# Designing an antibody against a DUF6968 domain-containing protein

The target, a bacterial DUF6968 domain-containing protein: MSKLAPIPTDFTSIVASREFEIIQSGVLNKLIVQVGMPIQDVETVDGYDWRCPVRIIDGDTIRERRACGVDSFQALHLAMQLIQDEVNQIAAEEGSHVNLFS

The starting antibody Fv, numbered sequentially along each chain: VH: EVKLVESGGGLVKPGGSLKLSCAASGFTLKDNVMSWVRQTADKRLEWVASIYVNGIILYSGSVKGRFTISRDIARNILYLQMSSLRSEDTAMYYCAREDVKRPAYDHWGQGTLVTVSS VL: DVVVTQTPLSLPVSLGDQASISCRSSEVLNRFFNLTYLEWYLQKPGQSPKLLIYKASNRAPGVPDRFSGSGSGTDFTLKISRVEAEDLGVYYCFDNSISSPKFGGGTKLEIK

Co-folded model of the target and the binder:
Amino acid sequence: MSKLAPIPTDFTSIVASREFEIIQSGVLNKLIVQVGMPIQDVETVDGYDWRCPVRIIDGDTIRERRACGVDSFQALHLAMQLIQDEVNQIAAEEGSHVNLFS
Amino acid sequence: EVKLVESGGGLVKPGGSLKLSCAASGFTLKDNVMSWVRQTADKRLEWVASIYVNGIILYSGSVKGRFTISRDIARNILYLQMSSLRSEDTAMYYCAREDVKRPAYDHWGQGTLVTVSS
Amino acid sequence: DVVVTQTPLSLPVSLGDQASISCRSSEVLNRFFNLTYLEWYLQKPGQSPKLLIYKASNRAPGVPDRFSGSGSGTDFTLKISRVEAEDLGVYYCFDNSISSPKFGGGTKLEIK
């Protein structure tokens, strides 16, 4: 049985960053989401696919994620959907308030 | 029963100072977001200031640098220290609690009137 | 800065009528993210404001189901299906943004 390499999560150069004000149970903090440069380093049976790294900074917690695609455009698109889902999930929690920082 | 009671309003000359108090009962200020909201004679409402559970404070641009929100956790009292008062600060001042489950002003006091007049 | 506009300023009704109040925010807030913090308050004569609706459409505890909120983006509506005497007063919408919260100018609901 062949085993493919784990998908990397390490971040690349920042392509986009967005900051939010966040309240969770009355505590005011910052939430920062970042998108990294797509990179073709996802091992597959027939070659390499693309990943788009995502970093989510929630107070002191840093989460590194990624989305994968067959090209850089799809990887980026799926990374933006991942960010949308993460922020909306946080905002849907009881006692959460998420505001775009401006 | 949650209750908020404002006091300390009155008549003051322009440039003067007042300190408002809001006595809270039925909950602890430490665990709740507290705000001051004012209502002018034309019935318009304006957010003034908020203090968060972790002690972070936000002010409206109209009062920043002149007003100070603070709280005495032991006595469960919210304060608004007002200085450099102007005629446009004339309003009924309410304290309000933001519910930690539903971030919205779910309880308001009766208000205390501040009149700034020469 | 955010401007919040309520219409109408005065809404004369007969008891039992349906009433509809509009609130418009000047900024297109968070269309990519589903982040809507629009609230409705009622102030009866001689009383403090009371919460009716939060997050655009959620009724606060104890608020009758004849009150409903709707809308997204920049346009929001409060509806009262059958106006009762205790519903009279001034209605305010509130754009509860953390950095720049803003009340609408109010709508007086009154008897014709």
């Amino acid at each position: 049985m062949s085993k493919l390499a784990p998908i990397p999560t390490d971040f690349t150069s920042i392509v986009a960053s967005r900051e939010f004000e966040i309240i969770q149970s009355g505590v005011l903090n910052k939430l920062i989401v970042q998108v990294g440069m797509p990179i073709q380093d996802v091992e597959t049976v027939d070659g390499y696919d693309w990943r788009c790294p995502v970093r989510i900074i929630d107070g002191d917690t840093i989460r590194e994620r990624r989305a994968c695609g067959v090209d850089s455009f799809q990887a980026l698109h799926l990374a933006m959907q991942l960010i949308q889902d993460e922020v909306n999930q946080i905002a849907a929690e009881e006692g959460s308030h998420v505001n775009l920082f401006s | 029963e949650v209750k908020l009671v404002e006091s300390g309003g009155g008549l003051v000359k322009p440039g003067g100072s007042l300190k408002l108090s809001c006595a809270a009962s039925g909950f602890t200020l430490k665990d709740n977001v507290m705000s001051w909201v004012r209502q002018t004679a034309d019935k318009r409402l304006e957010w003034v200031a908020s203090i968060y559970v972790n002690g972070i404070i936000l002010y409206s641009g109209s009062v920043k640098g002149r007003f100070t929100i603070s709280r005495d956790i032991a006595r469960n009292i919210l304060y608004l220290q007002m200085s450099s008062l102007r005629s446009e600060d004339t309003a009924m001042y309410y304290c309000a609690r933001e519910d930690v489950k539903r971030p919205a002003y779910d309880h308001w006091g009766q208000g205390t009137l501040v009149t700034v007049s020469s | 800065d955010v401007v919040v506009t309520q219409t109408p300023l005065s809404l004369p009704v007969s008891l039992g009528d349906q009433a509809s109040i509009s609130c418009r925010s000047s900024e297109v807030l968070n269309r990519f993210f589903n982040l809507t913090y629009l609230e409705w308050y009622l102030q009866k004569p001689g009383q403090s404001p009371k919460l009716l609706i939060y997050k655009a459409s959620n009724r606060a505890p104890g608020v009758p189901d004849r009150f409903s909120g709707s809308g997204s983006g920049t346009d929001f509506t409060l509806k009262i299906s059958r106006v009762e005497a205790e519903d009279l007063g001034v209605y305010y919408c509130f754009d509860n943004s953390i950095s720049s919260p803003k009340f609408g100018g109010g709508t007086k609901l009154e008897i014709k």

All structures and binding effects here are model predictions, not experimental findings.

Design 1. Heavy-chain Leu58→Val with light-chain Asn30→Asp, Phe32→Ile and Asn96→Tyr probably made no difference to binding. Asp30 gained a salt bridge to the target's Arg18, but the smaller Val58 and Ile32 gave up packing on its Leu28, Met80 and Gln84. Gains and losses may have cancelled, and the starting design remained the incumbent.

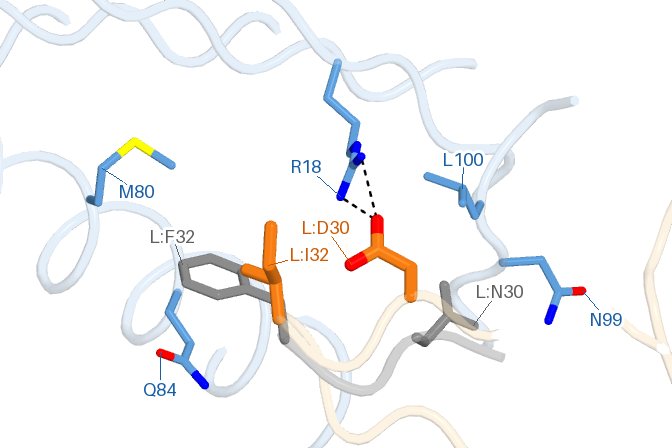
Light-chain Phe32→Ile and Asn30→Asp near the target's Arg18, Met80, Gln84 and Leu100, with old side chains gray, new ones orange and target residues blue. Dashes in these pictures mark polar contacts in a single prediction; the text counts only contacts that most of the models share.

Design 2. Light-chain Phe32→Leu and Ser97→Gly were computed against the incumbent and came out flat for binding. Leu32 lost its packing on the target's Met80 and Gln84 but kept the backbone hydrogen bond to Gln84, suggesting the ring was dispensable. Gly97 gained a backbone hydrogen bond to the target's Asn99 as light-chain Ile98 lost one.

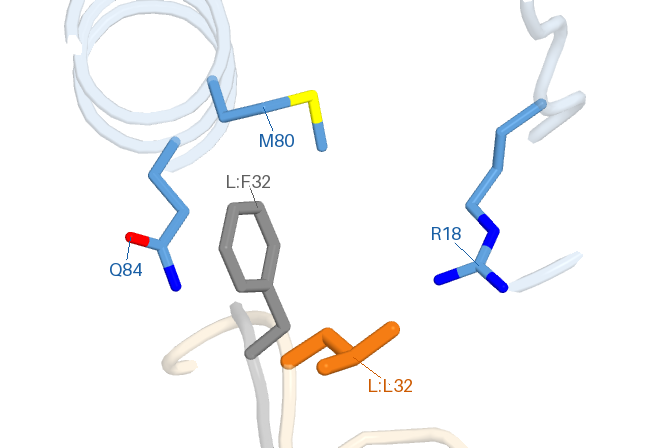
Light-chain Phe32→Leu beside the target's Arg18, Met80 and Gln84.

Design 3. With heavy-chain Asn54→Ile and light-chain Asn34→Gln, predicted affinity sank far below the incumbent's. The variant could not be placed reliably on the target. Asn54 had hydrogen-bonded to the backbone of the target's Leu28, which an isoleucine side chain cannot do, and Asn34's backbone had bonded to its Asn88. Either swap could have been responsible.

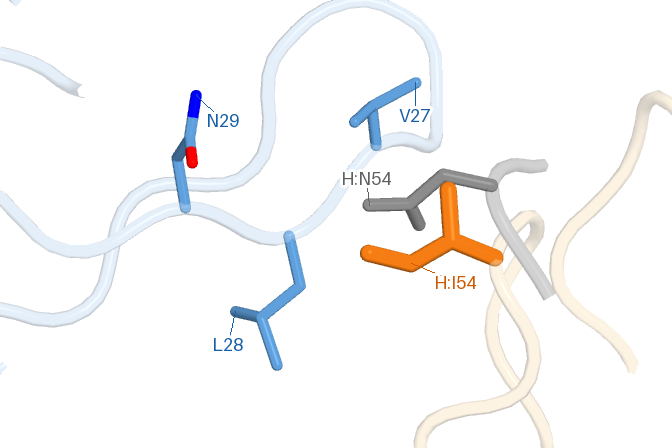
Heavy-chain Asn54→Ile beside the target's Val27, Leu28 and Asn29.

Design 4. The binder with heavy-chain Ile56→Leu and light-chain Ser99→Tyr underperformed the incumbent in the prediction. Leu56 still rested on the target's Leu28, while the bulky Tyr99 only grazed its Glu21, Phe101 and Ser102. Light-chain Ile98 lost Leu28, but that had also happened in design 2, so the contacts offered no clear explanation.

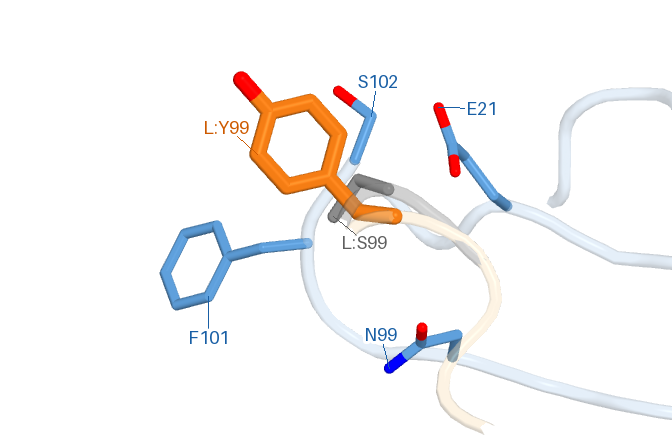
Light-chain Ser99→Tyr near the target's Glu21, Phe101 and Ser102.

Design 5. The model's guess was that heavy-chain Tyr52→Asp and Lys101→Arg, with light-chain Phe32→Gln and Asn96→Ser, greatly weakened binding. No trustworthy pose emerged. Tyr52 had covered the target's Ile23 and Leu28, a greasy patch likely to suit a charged aspartate poorly, though any of the swaps could have contributed.

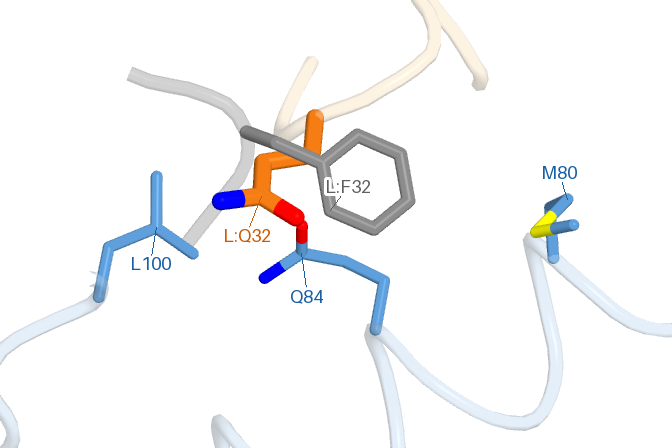
Light-chain Phe32→Gln near the target's Met80, Gln84 and Leu100.

Design 6. Heavy-chain Val53→Leu and Asn54→Phe, plus light-chain Phe33→Trp and Tyr37→His, versus the incumbent: predicted to be far weaker. The binding mode was again uncertain. The two heavy-chain residues had fitted against the target's Gly26 to Leu28, and Phe33 against its Phe20 and the helix carrying Val87. Larger side chains may have crowded these sites, and Asn54's hydrogen-bonding amide was gone again.

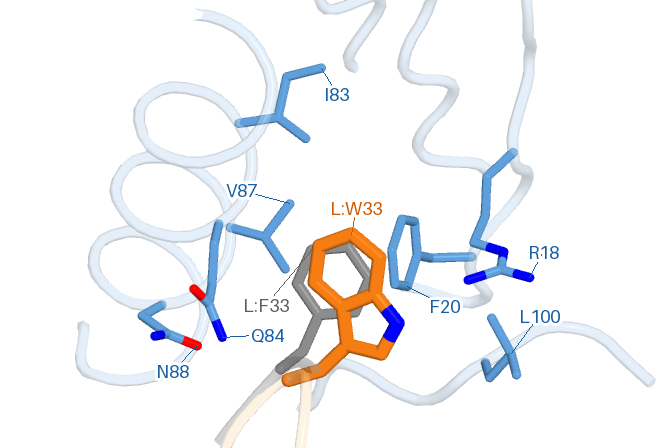
Light-chain Phe33→Trp among the target's Arg18, Phe20, Ile83, Gln84 and Val87.

Design 7. Heavy-chain Tyr52→Phe with light-chain Ser99→Thr probably left binding unchanged. Phe52 covered the target's Ile23 and Leu28 just as tyrosine had, suggesting that the hydroxyl mattered little. Thr99 settled against the target's Glu21, and light-chain Ile98 reached its Ile22, without evident benefit.

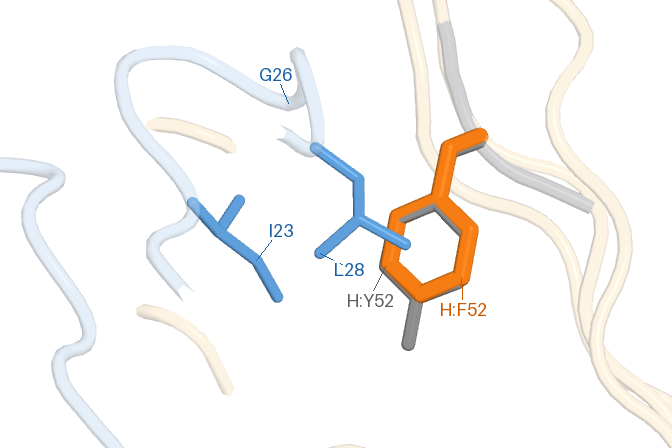
Heavy-chain Tyr52→Phe beside the target's Ile23, Gly26 and Leu28.

Design 8. Computed against the incumbent, light-chain Phe32→Leu, Phe33→Leu and Asn96→His were neutral for binding. Both leucines left the target's helix around Gln84 for its Leu100, with Leu33 also touching Phe20 and Asn99, apparently an even trade. His96 kept the backbone hydrogen bond to the target's His97. The starting design was still the incumbent.

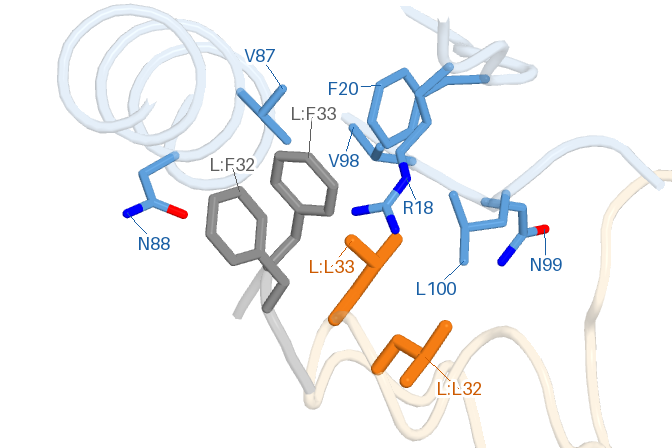
Light-chain Phe32→Leu and Phe33→Leu near the target's Phe20, Asn99 and Leu100.

Design 9. The light-chain Tyr37→Trp and Ser97→Asn variant's affinity probably rose above the incumbent's. Tyr37 had lain against the target's His97 and Val98, hydrogen-bonding to the latter's backbone. Trp37 gave up that bond and lay across Ser96 and His97, where its broader ring may have covered the strand better. Asn97 made only glancing contacts, and light-chain Ile98 shifted from the target's Leu28 to Ile22. Both swaps were carried forward.

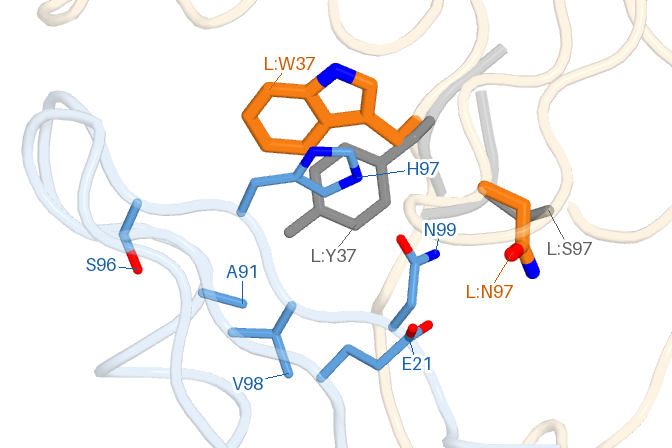
Light-chain Tyr37→Trp and Ser97→Asn near the target's Glu21, Ser96, His97, Val98 and Asn99.

Design 10. The binder with light-chain Phe33→Ile, Leu35→Ile and Asn96→Ser was predicted to outbind the incumbent. Ile33 kept the target's Phe20 and Val87 while exchanging Ile83 and Gln84 for Val98 and Asn99. Ile35 moved from the target's Phe20 and Val98 to Ala91 and Ala92, and Ser96 kept the backbone bond to its His97. Light-chain Phe32 also picked up the target's Phe20, Val87 and Asn88. The loop may have fitted better between helix and strands, and all three swaps were kept.

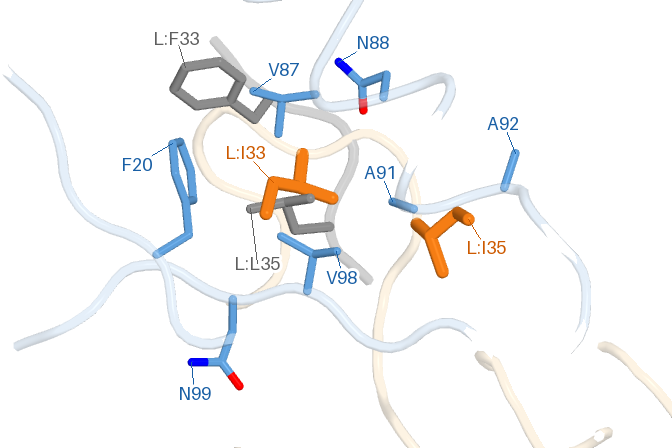
Light-chain Phe33→Ile and Leu35→Ile among the target's Phe20, Val87, Ala91, Ala92 and Val98.

Design 11. Heavy-chain Pro103→Gly with light-chain Ile33→Phe was expected to weaken binding sharply. Pro103 had sat against the target's Gly95 and His97, whereas glycine made no lasting contact and may have loosened the loop. Phe33 touched the same residues as Ile33, although light-chain Phe32 lost its bond to the target's Asn88. The proline's loss was the likelier cause, but was not tested alone.

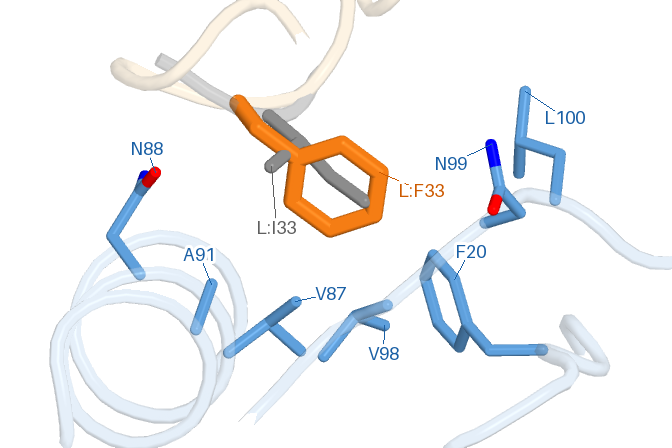
Light-chain Ile33→Phe among the target's Phe20, Val87, Val98 and Asn99.

Design 12. Heavy-chain Met34→Val, Tyr52→Phe and Glu98→Leu, plus light-chain Phe32→Tyr, versus the incumbent: stronger, by prediction. Tyr32 kept the target's Phe20 and the backbone bond to Gln84, trading Val87 and Asn88 for Arg18 and Leu100. A ring with a polar tip may suit that partly charged surface. The heavy-chain swaps barely altered their own contacts: Val34 stayed off the target, Phe52 covered the same patch and Leu98 just brushed the target's Ile23. No swap could be credited alone, and all four entered the new incumbent.

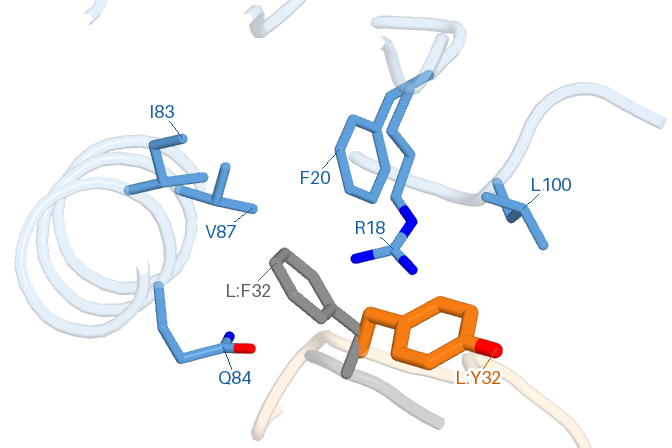
Light-chain Phe32→Tyr near the target's Arg18, Phe20, Gln84 and Leu100.

Design 13. Heavy-chain Asn54→Asp with light-chain Ile33→Leu and Asn97→Arg probably impaired binding severely. Asp54 lost the hydrogen bond to the target's Leu28 backbone, plausibly because a carboxylate cannot donate one. Leu33 added the target's Val87 and Arg97 leaned on its Asn99, but neighbouring light-chain residues lost contacts along that strand, including Ser96's bond to His97. Damage on either chain could explain the drop.

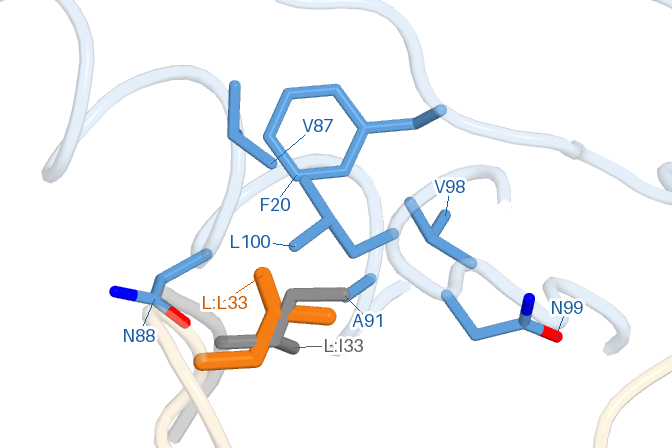
Light-chain Ile33→Leu among the target's Phe20, Val87, Val98 and Asn99.

Design 14. Heavy-chain Arg102→Lys with light-chain Ile98→Val and Ser99→Leu, computed against the incumbent, was negative for binding. Ser99 had come to hydrogen-bond with the target's Glu21 through both backbone and side chain. Leu99 merely packed against Glu21 and Phe101, likely a poor exchange beside a charged residue. Val98 traded the target's Ile22 for Leu28, while Lys102 remained peripheral.

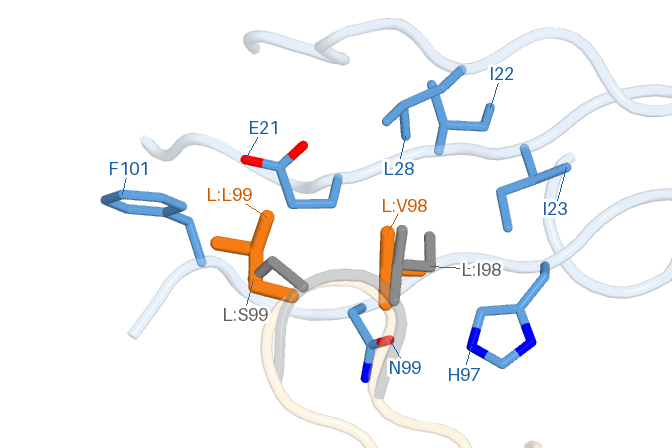
Light-chain Ile98→Val and Ser99→Leu near the target's Glu21, Ile22, Ile23, Leu28 and Phe101.

Design 15. With heavy-chain Arg102→Asn and light-chain Ile33→Pro and Asn97→Trp, affinity probably fell below the incumbent's. Asn102 lost a faint contact, while Trp97 gained packing and a hydrogen bond at the target's Leu100. Pro33 traded the target's Asn99 for Ala91, and adjacent light-chain Tyr32 lost its hold on the target's Gln84 and Leu100. Proline may have distorted the loop.

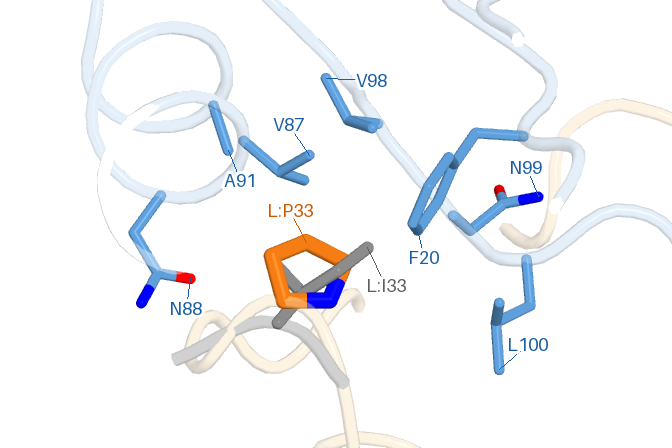
Light-chain Ile33→Pro among the target's Phe20, Ala91, Val98 and Asn99.

The best overall was design 12, predicted to bind far better than the start, with a confidently modelled interface. It carried heavy-chain Val34, Phe52 and Leu98, and light-chain Tyr32, Ile33, Ile35, Trp37, Ser96 and Asn97.

Its sequence: VH: EVKLVESGGGLVKPGGSLKLSCAASGFTLKDNVVSWVRQTADKRLEWVASIFVNGIILYSGSVKGRFTISRDIARNILYLQMSSLRSEDTAMYYCARLDVKRPAYDHWGQGTLVTVSS VL: DVVVTQTPLSLPVSLGDQASISCRSSEVLNRYINITWLEWYLQKPGQSPKLLIYKASNRAPGVPDRFSGSGSGTDFTLKISRVEAEDLGVYYCFDSNISSPKFGGGTKLEIK

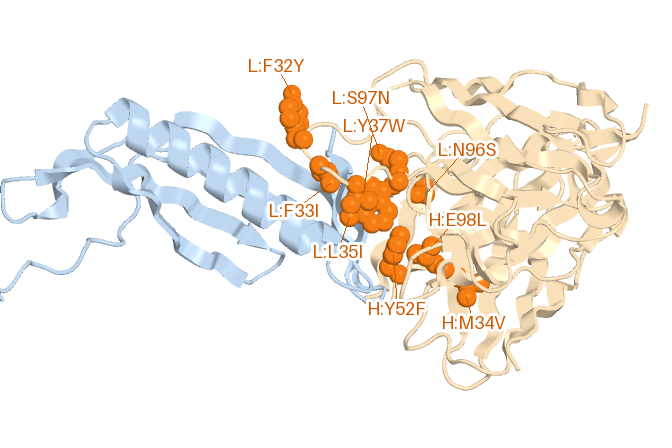
The final complex, with the target pale blue, the binder pale orange and side chains that differ from the start as orange spheres.

On the heavy chain, the predictions favored an aromatic ring at 52 over the target's Ile23 and Leu28, Val53 against its Gly26, and Asn54 bonding to its Leu28 backbone. They also favored keeping Pro103 against the target's His97.

On the light chain, they favored Tyr32 and Ile33 around the target's Phe20, Ile35 on its Ala91 and Ala92, and Trp37 along Ser96 to Val98, where the final model restored the hydrogen bond to Val98's backbone. Ile98 bridged the target's strands at Ile23 and Asn99, and a small hydroxyl side chain at 99 suited its Glu21. Position 96 was tolerant, probably because it bonded through its backbone.

The predictions argued against replacing heavy-chain Asn54, which fared badly in every design that tried it. Charge at heavy-chain 52, glycine at heavy-chain 103, proline at light-chain 33 and bulk at light-chain 99 also looked worth avoiding. Since swaps always came in groups, these preferences remain inferences.